# Nanobody substitutions against a Phytophthora Crinkler effector

The target was a Crinkler effector protein N-terminal domain-containing protein from Phytophthora.

Target sequence: MVEISLKCAIVGQPGTFDVTIDDGKKVSVLKNMIKDKNSTSITCDSKDLKLFLAKTDGGWMRDVDPAVLELTEGRIHPDVQTLIDGKRMGETWSIKDVLEANDMATPQSRQVHVLVVVPEGI

Starting nanobody, numbered sequentially: QVQLQESGGGLVQAGGSLRLSCAASGSDGRINIAGWYRQAPGKEREQVAGINYRGRTFYADSVKGRFTISRDNDTVYLQMNSLKPEDTAVYYCAALIFYSGGSDTIRFYWGQGTQVTVSS

Predicted complex (target, then binder):
């Protein structure tokens, strides 16, 4: 098991945040940690969060990519639409298994790794 | 099955106003993030406005100060004031829809579009 740092972005909210986690942990544990870091802005149960790998054709999204910046400003970039309509991270999978199944390189700095959809509405 | 339906388009003189509505019909789906997009002939589709589940809004520079996006649980609105001929386009709403009790809970949907024509 290897400790990794995952940069997360919540769809429709500005900014990113880091979660440090062992890659042997399940996606459900990652959801708990995401909610804990955002307890004032996430009111749903952590199990209801939907997580997506922030991948592009060339690997991980960059933290300065227009798609990421537009997402945090409330825009819905076509690349993000494709990601959200695609396969989400399965909550019973280990993070390592999700990364390997998707042929992802080791997460690095200046990237965004996880897109978070909070299923809340008015 | 959820469908988005736009209404309120039409022909208007420059300087006029229109209010577009986009209703989610069908099941118990709830709107998370929604936006209005437009596509003029020969142009790429562009987002002109967006609104998230906390009410934060986005506007393209070309419409800022003239357009206002708003929403309730199942309807998204676009108030368009001080319309210009360059606002002529087909306007589409789009939304990320979720179901609080469903087994597959989140999908992105597009409406069919409504024509807005602004004459000079």
């Amino acid at each position: 098991m290897v400790e990794i740092s995952l940069k997360c972005a919540i769809v429709g909210q500005p900014g990113t945040f880091d979660v440090t986690i062992d890659d042997g942990k399940k996606v459900s544990v990652l959801k708990n940690m995401i909610k804990d870091k955002n307890s004032t802005s996430i009111t749903c149960d952590s199990k209801d969060l939907k997580l997506f790998l922030a991948k592009t054709d060339g690997g991980w999204m960059r933290d300065v990519d227009p798609a990421v910046l537009e997402l945090t400003e409330g825009r819905i970039h076509p690349d993000v639409q494709t990601l959200i309509d695609g396969k989400r991270m399965g909550e019973t999978w280990s993070i390592k298994d999700v990364l390997e199944a998707n042929d992802m390189a080791t997460p690095q700095s200046r990237q965004v790794h996880v897109l978070v959809v909070v299923p809340e509405g008015i | 099955q959820v469908q988005l339906q736009e209404s309120g388009g039409g022909l208007v003189q420059a300087g006029g106003s229109l209010r577009l509505s986009c209703a989610a019909s069908g099941s118990d789906g709830r709107i998370n993030i929604a936006g209005w997009y437009r596509q003029a002939p020969g142009k790429e589709r562009e987002q002109v406005a967006g609104i998230n589940y906390r009410g934060r809004t986005f506007y393209a520079d070309s419409v800022k100060g003239r357009f206002t996006i708003s929403r309730d649980n199942d309807t998204v609105y676009l108030q368009m004031n001080s319309l210009k001929p360059e606002d002529t386009a087909v306007y589409y709403c789009a939304a990320l829809i979720f179901y609080s009790g469903g087994s597959d809970t989140i999908r992105f949907y597009w409406g069919q579009g409504t024509q807005v024509t602004v004459s000079s």

All structures and effects on binding described here were computational predictions, not measurements.

## 1. N32H, G50L, I106Y

This mutant was predicted to bind worse than the start, which remained the working design. Asn32 in CDR1 had hydrogen-bonded to the backbone of target Val118, and Ile106 in CDR3 had rested against target Lys50, Ile84 and Val117. The larger replacements may have crowded the interface, but the mutant could not be placed reliably.

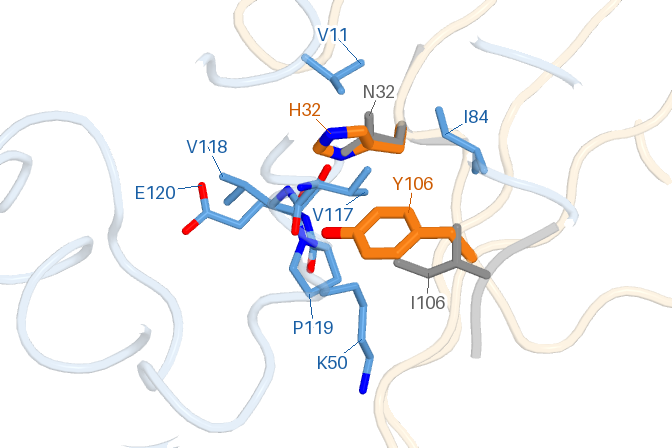
I106Y and N32H overlaid on the earlier pose near target Lys50, Ile84 and Val118, with old side chains gray, new ones orange and target residues blue. Dashes in these pictures mark polar contacts in a single prediction; a bond that most other predictions lack is treated as absent in the text.

## 2. G50D, F58L, F108Q

These substitutions were predicted to be harmful and were dropped. Phe58 in CDR2 had lain against target Arg75, and Phe108 in CDR3 against target Ile76 and Gln81. No dependable complex emerged, possibly because both aromatic packing surfaces were lost.

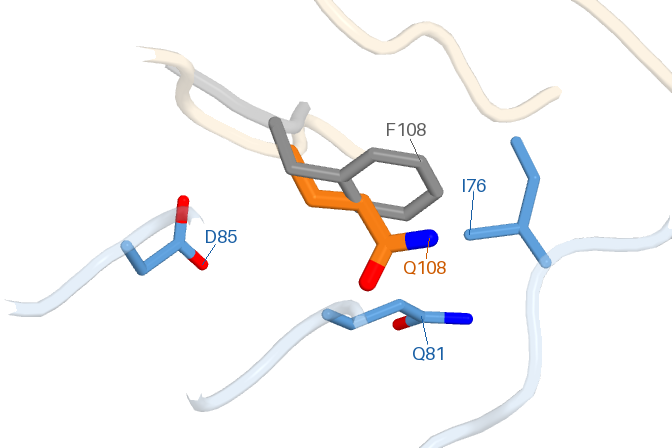
F108Q overlaid on the earlier pose beside target Ile76, Gln81 and Asp85.

## 3. I33V, L96Y, F108I

Predicted binding was worse, so the working design stood. Binder Ile33 and Phe108 had shared target Ile76, while Leu96 in CDR3 had grazed target Ile84 and Val117. The new contacts were uncertain, but the replacements were largely hydrophobic too, suggesting that shape mattered.

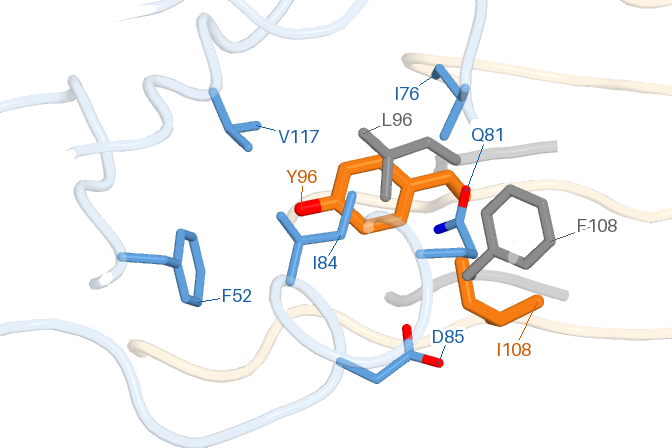
L96Y and F108I near target Ile76, Ile84 and Val117.

## 4. I33T, F98Y

The pair was predicted to be harmful and was not kept. Binder Ile33 had touched target Val11 and Ile76, and Phe98 in CDR3 had met target Pro119 and Glu120. Each substitution brought a hydroxyl to a packing site, although without a trustworthy pose the cause stayed unclear.

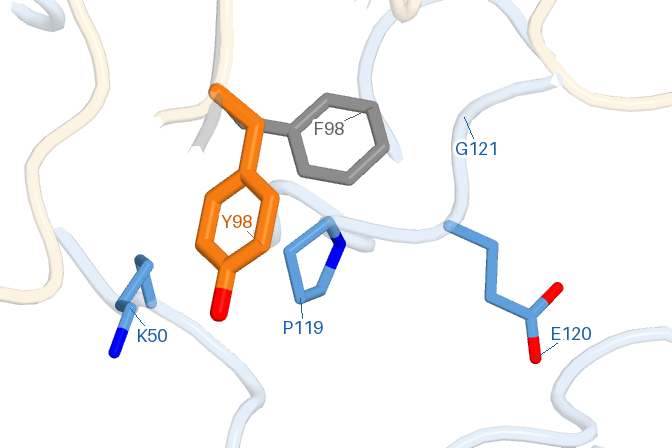
F98Y beside target Pro119 and Glu120.

## 5. I33N, R54N, F58Y, S103I

This mutant was predicted to bind far better and became the working design. In CDR2, Asn54 hydrogen-bonded to the backbone of target Ser41, where arginine had only packed. Binder Asn33 kept target Ile76 but lost Val11, binder Tyr58 stayed on target Arg75, and CDR3 position 103 still had no lasting contact. A short amide suits exposed backbone, so the new bond may have helped, but no substitution was tested alone.

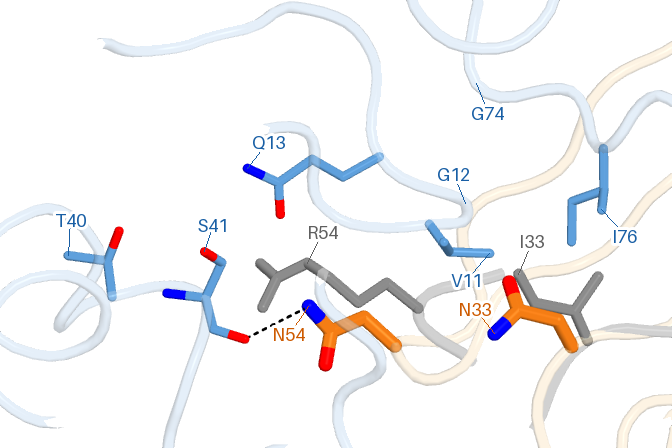
I33N and R54N near target Val11, Ser41 and Ile76.

## 6. L96K, F108W

These CDR3 substitutions were predicted to be very harmful and were discarded. Binder Leu96 had brushed target Val117, and binder Phe108 had covered target Ile76 and Gln81. The model found no convincing placement, perhaps because lysine put a charge near nonpolar surface or tryptophan was too bulky.

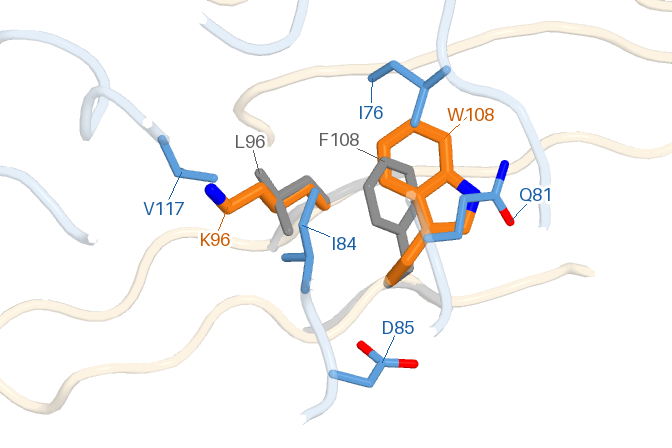
F108W and L96K overlaid on the earlier pose near target Ile76, Gln81 and Val117.

## 7. Y99S, G101R

The pair was predicted to be helpful and was carried forward. Neither CDR3 position touched the target consistently before or after, so the contacts did not explain the gain.

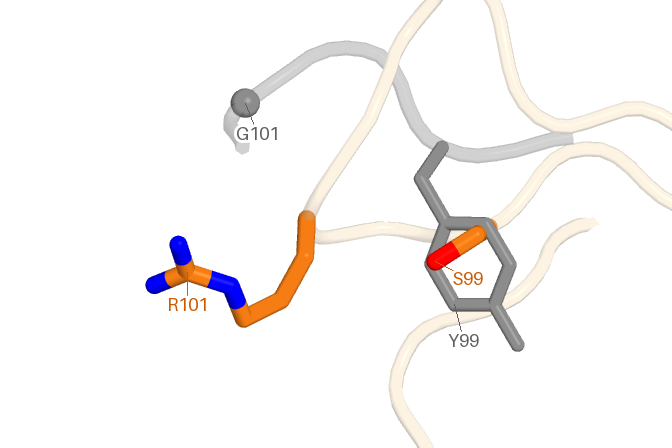
Y99S and G101R, with no target residue near enough to draw.

## 8. R56G, F98T, D104T, R107A

Predicted binding became far worse, and the mutant was set aside. Binder Arg56 and Phe98 had leaned on target Pro14 and Pro119, respectively. Binder Asp104 had made a backbone hydrogen bond with target Arg88, while binder Arg107 had only skimmed target Gln81. Shorter side chains plausibly gave up the proline packing, though the resulting arrangement was unresolved.

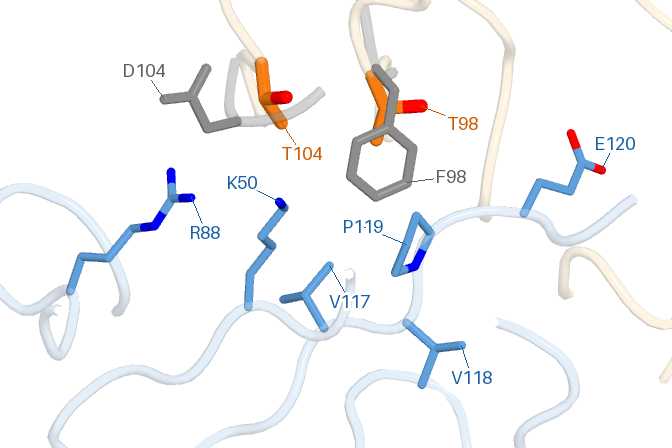
F98T and D104T overlaid on the earlier pose near target Lys50, Arg88 and Pro119.

## 9. G102D, T105D, I106F

This CDR3 mutant was predicted to bind better and replaced the working design. Like the isoleucine before it, Phe106 touched target Lys50 and Phe52, but it exchanged Val117 for Arg88. An aromatic ring may suit this patch, since it can lie against both another ring and long cationic side chains. The new aspartates made no stable contacts, although their charge could have contributed.

Elsewhere, binder Leu96 settled on target Ile84, and binder Ile103 reached target Asp48 and Pro119. Binder Phe108 lost its contact with target Val80 and its backbone hydrogen bond with Gln81.

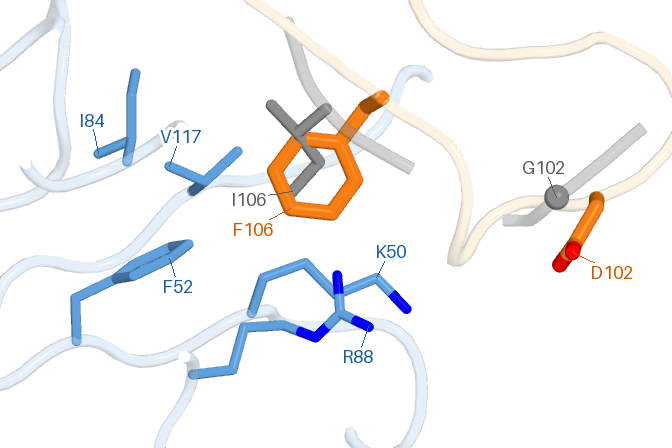
I106F and G102D with target Lys50, Phe52 and Arg88.

## 10. N33V, F106V

The two valines were predicted to be very harmful and were rejected. Binder Asn33 had sat on target Ile76, and binder Phe106 had spanned target Lys50, Phe52 and Arg88. Valine may have been too short for that span, but no reliable structure was available to show it.

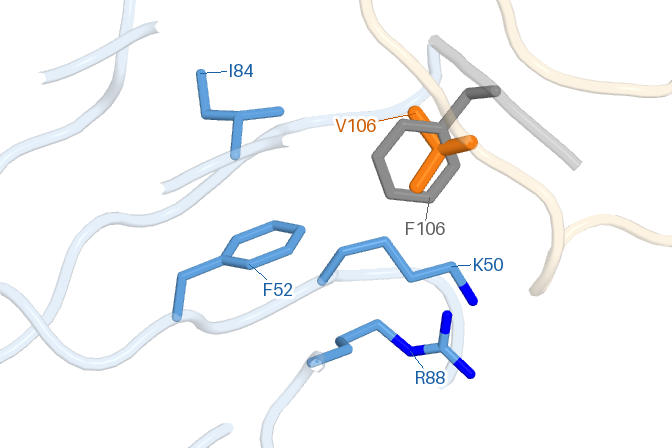
F106V near target Lys50, Phe52 and Arg88.

## 11. N32G, N33Q

This CDR1 mutant was predicted to bind far worse, leaving the working design unchanged. Glycine removed the amide at a position that had bonded to the backbone of target Val118, and glutamine lengthened the side chain beside target Ile76. Either could have disturbed the fit, and the new contacts could not be established.

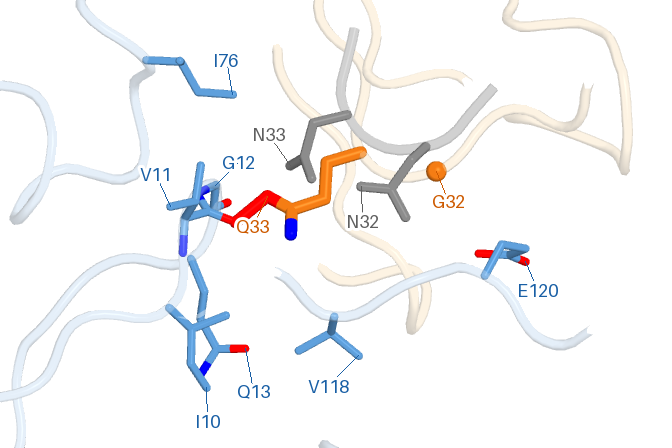
N33Q and N32G near target Val11, Ile76 and Val118.

## 12. Y58P, I97V

Together these were predicted to be helpful, and both entered the working design. Pro58 in CDR2 retained target Arg75 and added Gly74, while CDR3 position 97 remained without a steady partner. The compact proline may have let that target loop nestle closer.

Consistent with this, framework Tyr37 gained packing against target Pro78, and framework Gln47 a backbone hydrogen bond with target Arg75. Binder Asn32 also bonded to the backbone of target Glu120. In exchange, binder Tyr53 and Asn54 lost their bonds to target Ser41, and binder Arg71 lost its salt bridge to target Glu120.

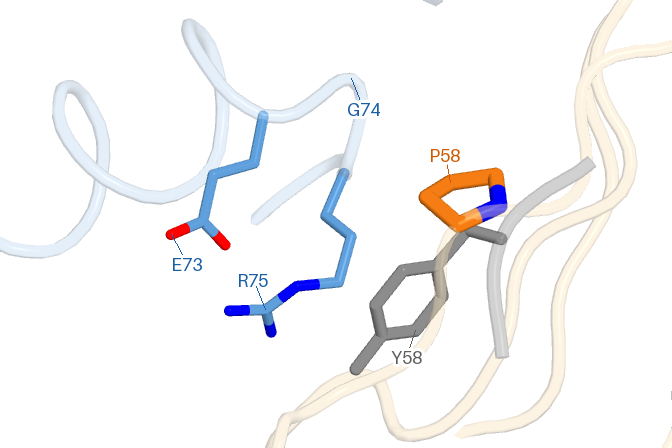
Y58P beside target Glu73, Gly74 and Arg75.

## 13. N33Q, L96I

The mutant was predicted to bind worse and was not adopted. Binder position 33 traded packing on target Ile76 for a hydrogen bond to the Val11 backbone, while binder Ile96 kept target Ile84. Binder Tyr37 lost its bond to target Gln81, and binder Tyr53 and Asn54 lost contacts with target Gly12. The new hydrogen bond apparently did not offset these losses.

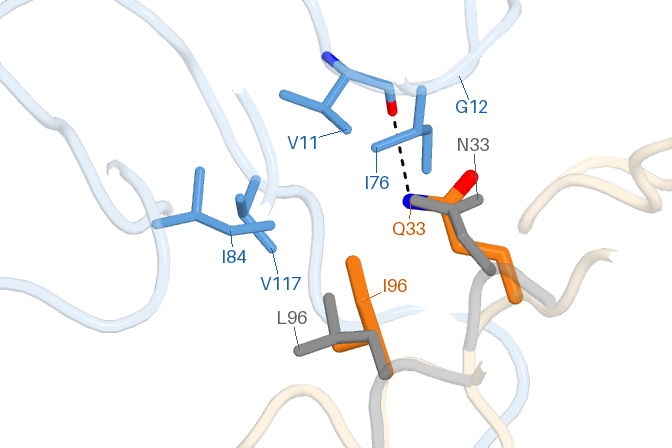
N33Q and L96I near target Val11, Ile76 and Ile84.

## 14. Y53R, D104Y, F106Q

These substitutions were predicted to be very harmful, so none was kept. Tyr53 in CDR2 had covered target Ile10, Gly12, Val118 and Glu120. Binder Asp104 had formed salt bridges with target Lys50 and Arg88, which binder Phe106 also touched. Losing both charge pairing and ring packing was a likely cause, although the mutant's pose was uncertain.

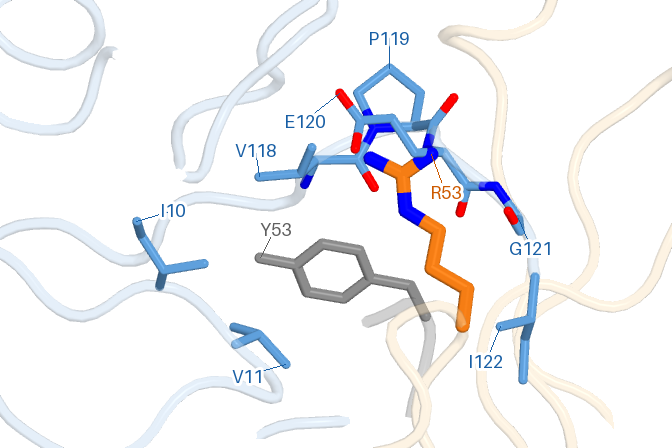
Y53R overlaid on the earlier pose near target Ile10, Val118 and Glu120.

## 15. D28G, N33L, R56N, P58Y

Far worse binding was predicted, and the working design stayed. Binder Leu33 added target Val11 to its Ile76 contact, but binder Asn56 no longer reached target Pro14, and binder Tyr58 gave up target Gly74. CDR1 position 28 had no steady contact either way. The framework contacts with target Arg75 and Pro78 that had arrived with Pro58 disappeared, supporting a role for the proline.

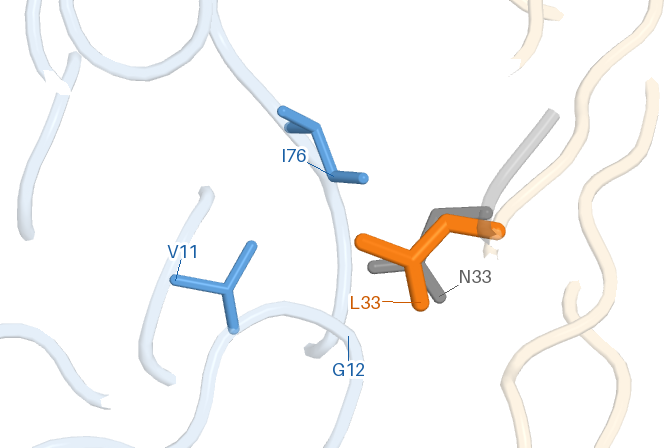
N33L beside target Val11, Gly12 and Ile76.

## 16. N33L, Y53F, P58Y, S100R

This mutant was predicted to bind far worse and was dropped. Binder Leu33 and Tyr58 behaved as in the previous mutant, and Arg100 in CDR3 found no stable partner. Binder Phe53, lacking the hydroxyl, kept target Ile10 and Val118 but lost Gly12 and Glu120. Binder Asn32 lost its bond to target Glu120, and framework Tyr37 its hold on target Ile76 and Pro78. The shared N33L and P58Y were plausible causes, but their effects could not be separated.

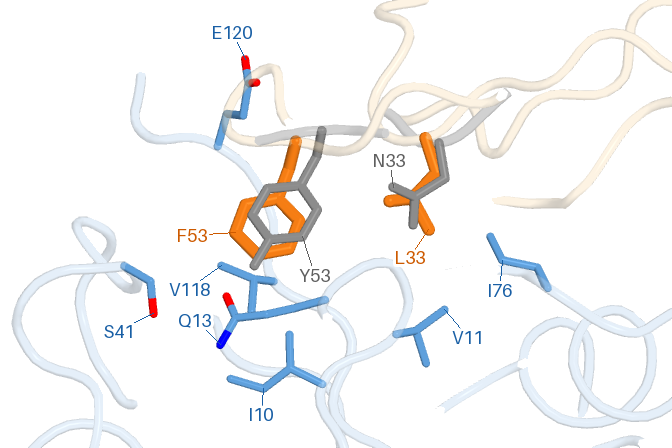
Y53F and N33L near target Ile10, Val11, Ile76 and Val118.

## Final design and target preferences

Mutant 12 was the best design and was predicted to bind far better than the start, with a confidently modelled interface. It carried I33N, R54N, F58P, I97V, Y99S, G101R, G102D, S103I, T105D and I106F.

Final sequence: QVQLQESGGGLVQAGGSLRLSCAASGSDGRINNAGWYRQAPGKEREQVAGINYNGRTPYADSVKGRFTISRDNDTVYLQMNSLKPEDTAVYYCAALVFSSRDIDDFRFYWGQGTQVTVSS

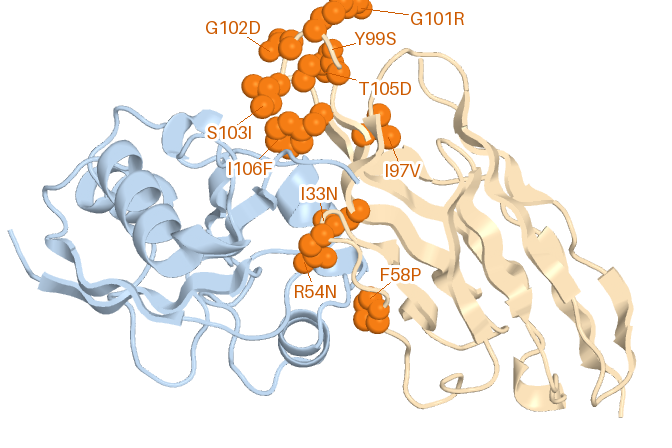
The whole final complex, with the target pale blue, the binder pale orange and side chains that differ from the start as orange spheres.

In CDR3, the predictions favored phenylalanines: Phe98 on target Val117 and Pro119, Phe106 on target Lys50, Phe52 and Arg88, and Phe108 on target Ile76, Gln81 and Ile84. Alongside them, acidic Asp104 paired with target Lys50 and Arg88, and nonpolar Leu96 met target Ile84.

In CDR1 and CDR2, they favored short amides, with Asn32, Asn52 and Asn54 bonding to target backbone and Asn33 resting on target Ile76. They also favored binder Tyr53 over target Ile10 and Val118, a long Arg56 reaching target Pro14, and a compact Pro58 on the target loop held by framework Tyr37 and Gln47.

They disfavored replacing the CDR3 phenylalanines, removing the charge at binder position 104, exchanging binder Asn32 or Asn33, and returning binder Pro58 to tyrosine. Every mutant combined substitutions, so these preferences for single positions remained inferences.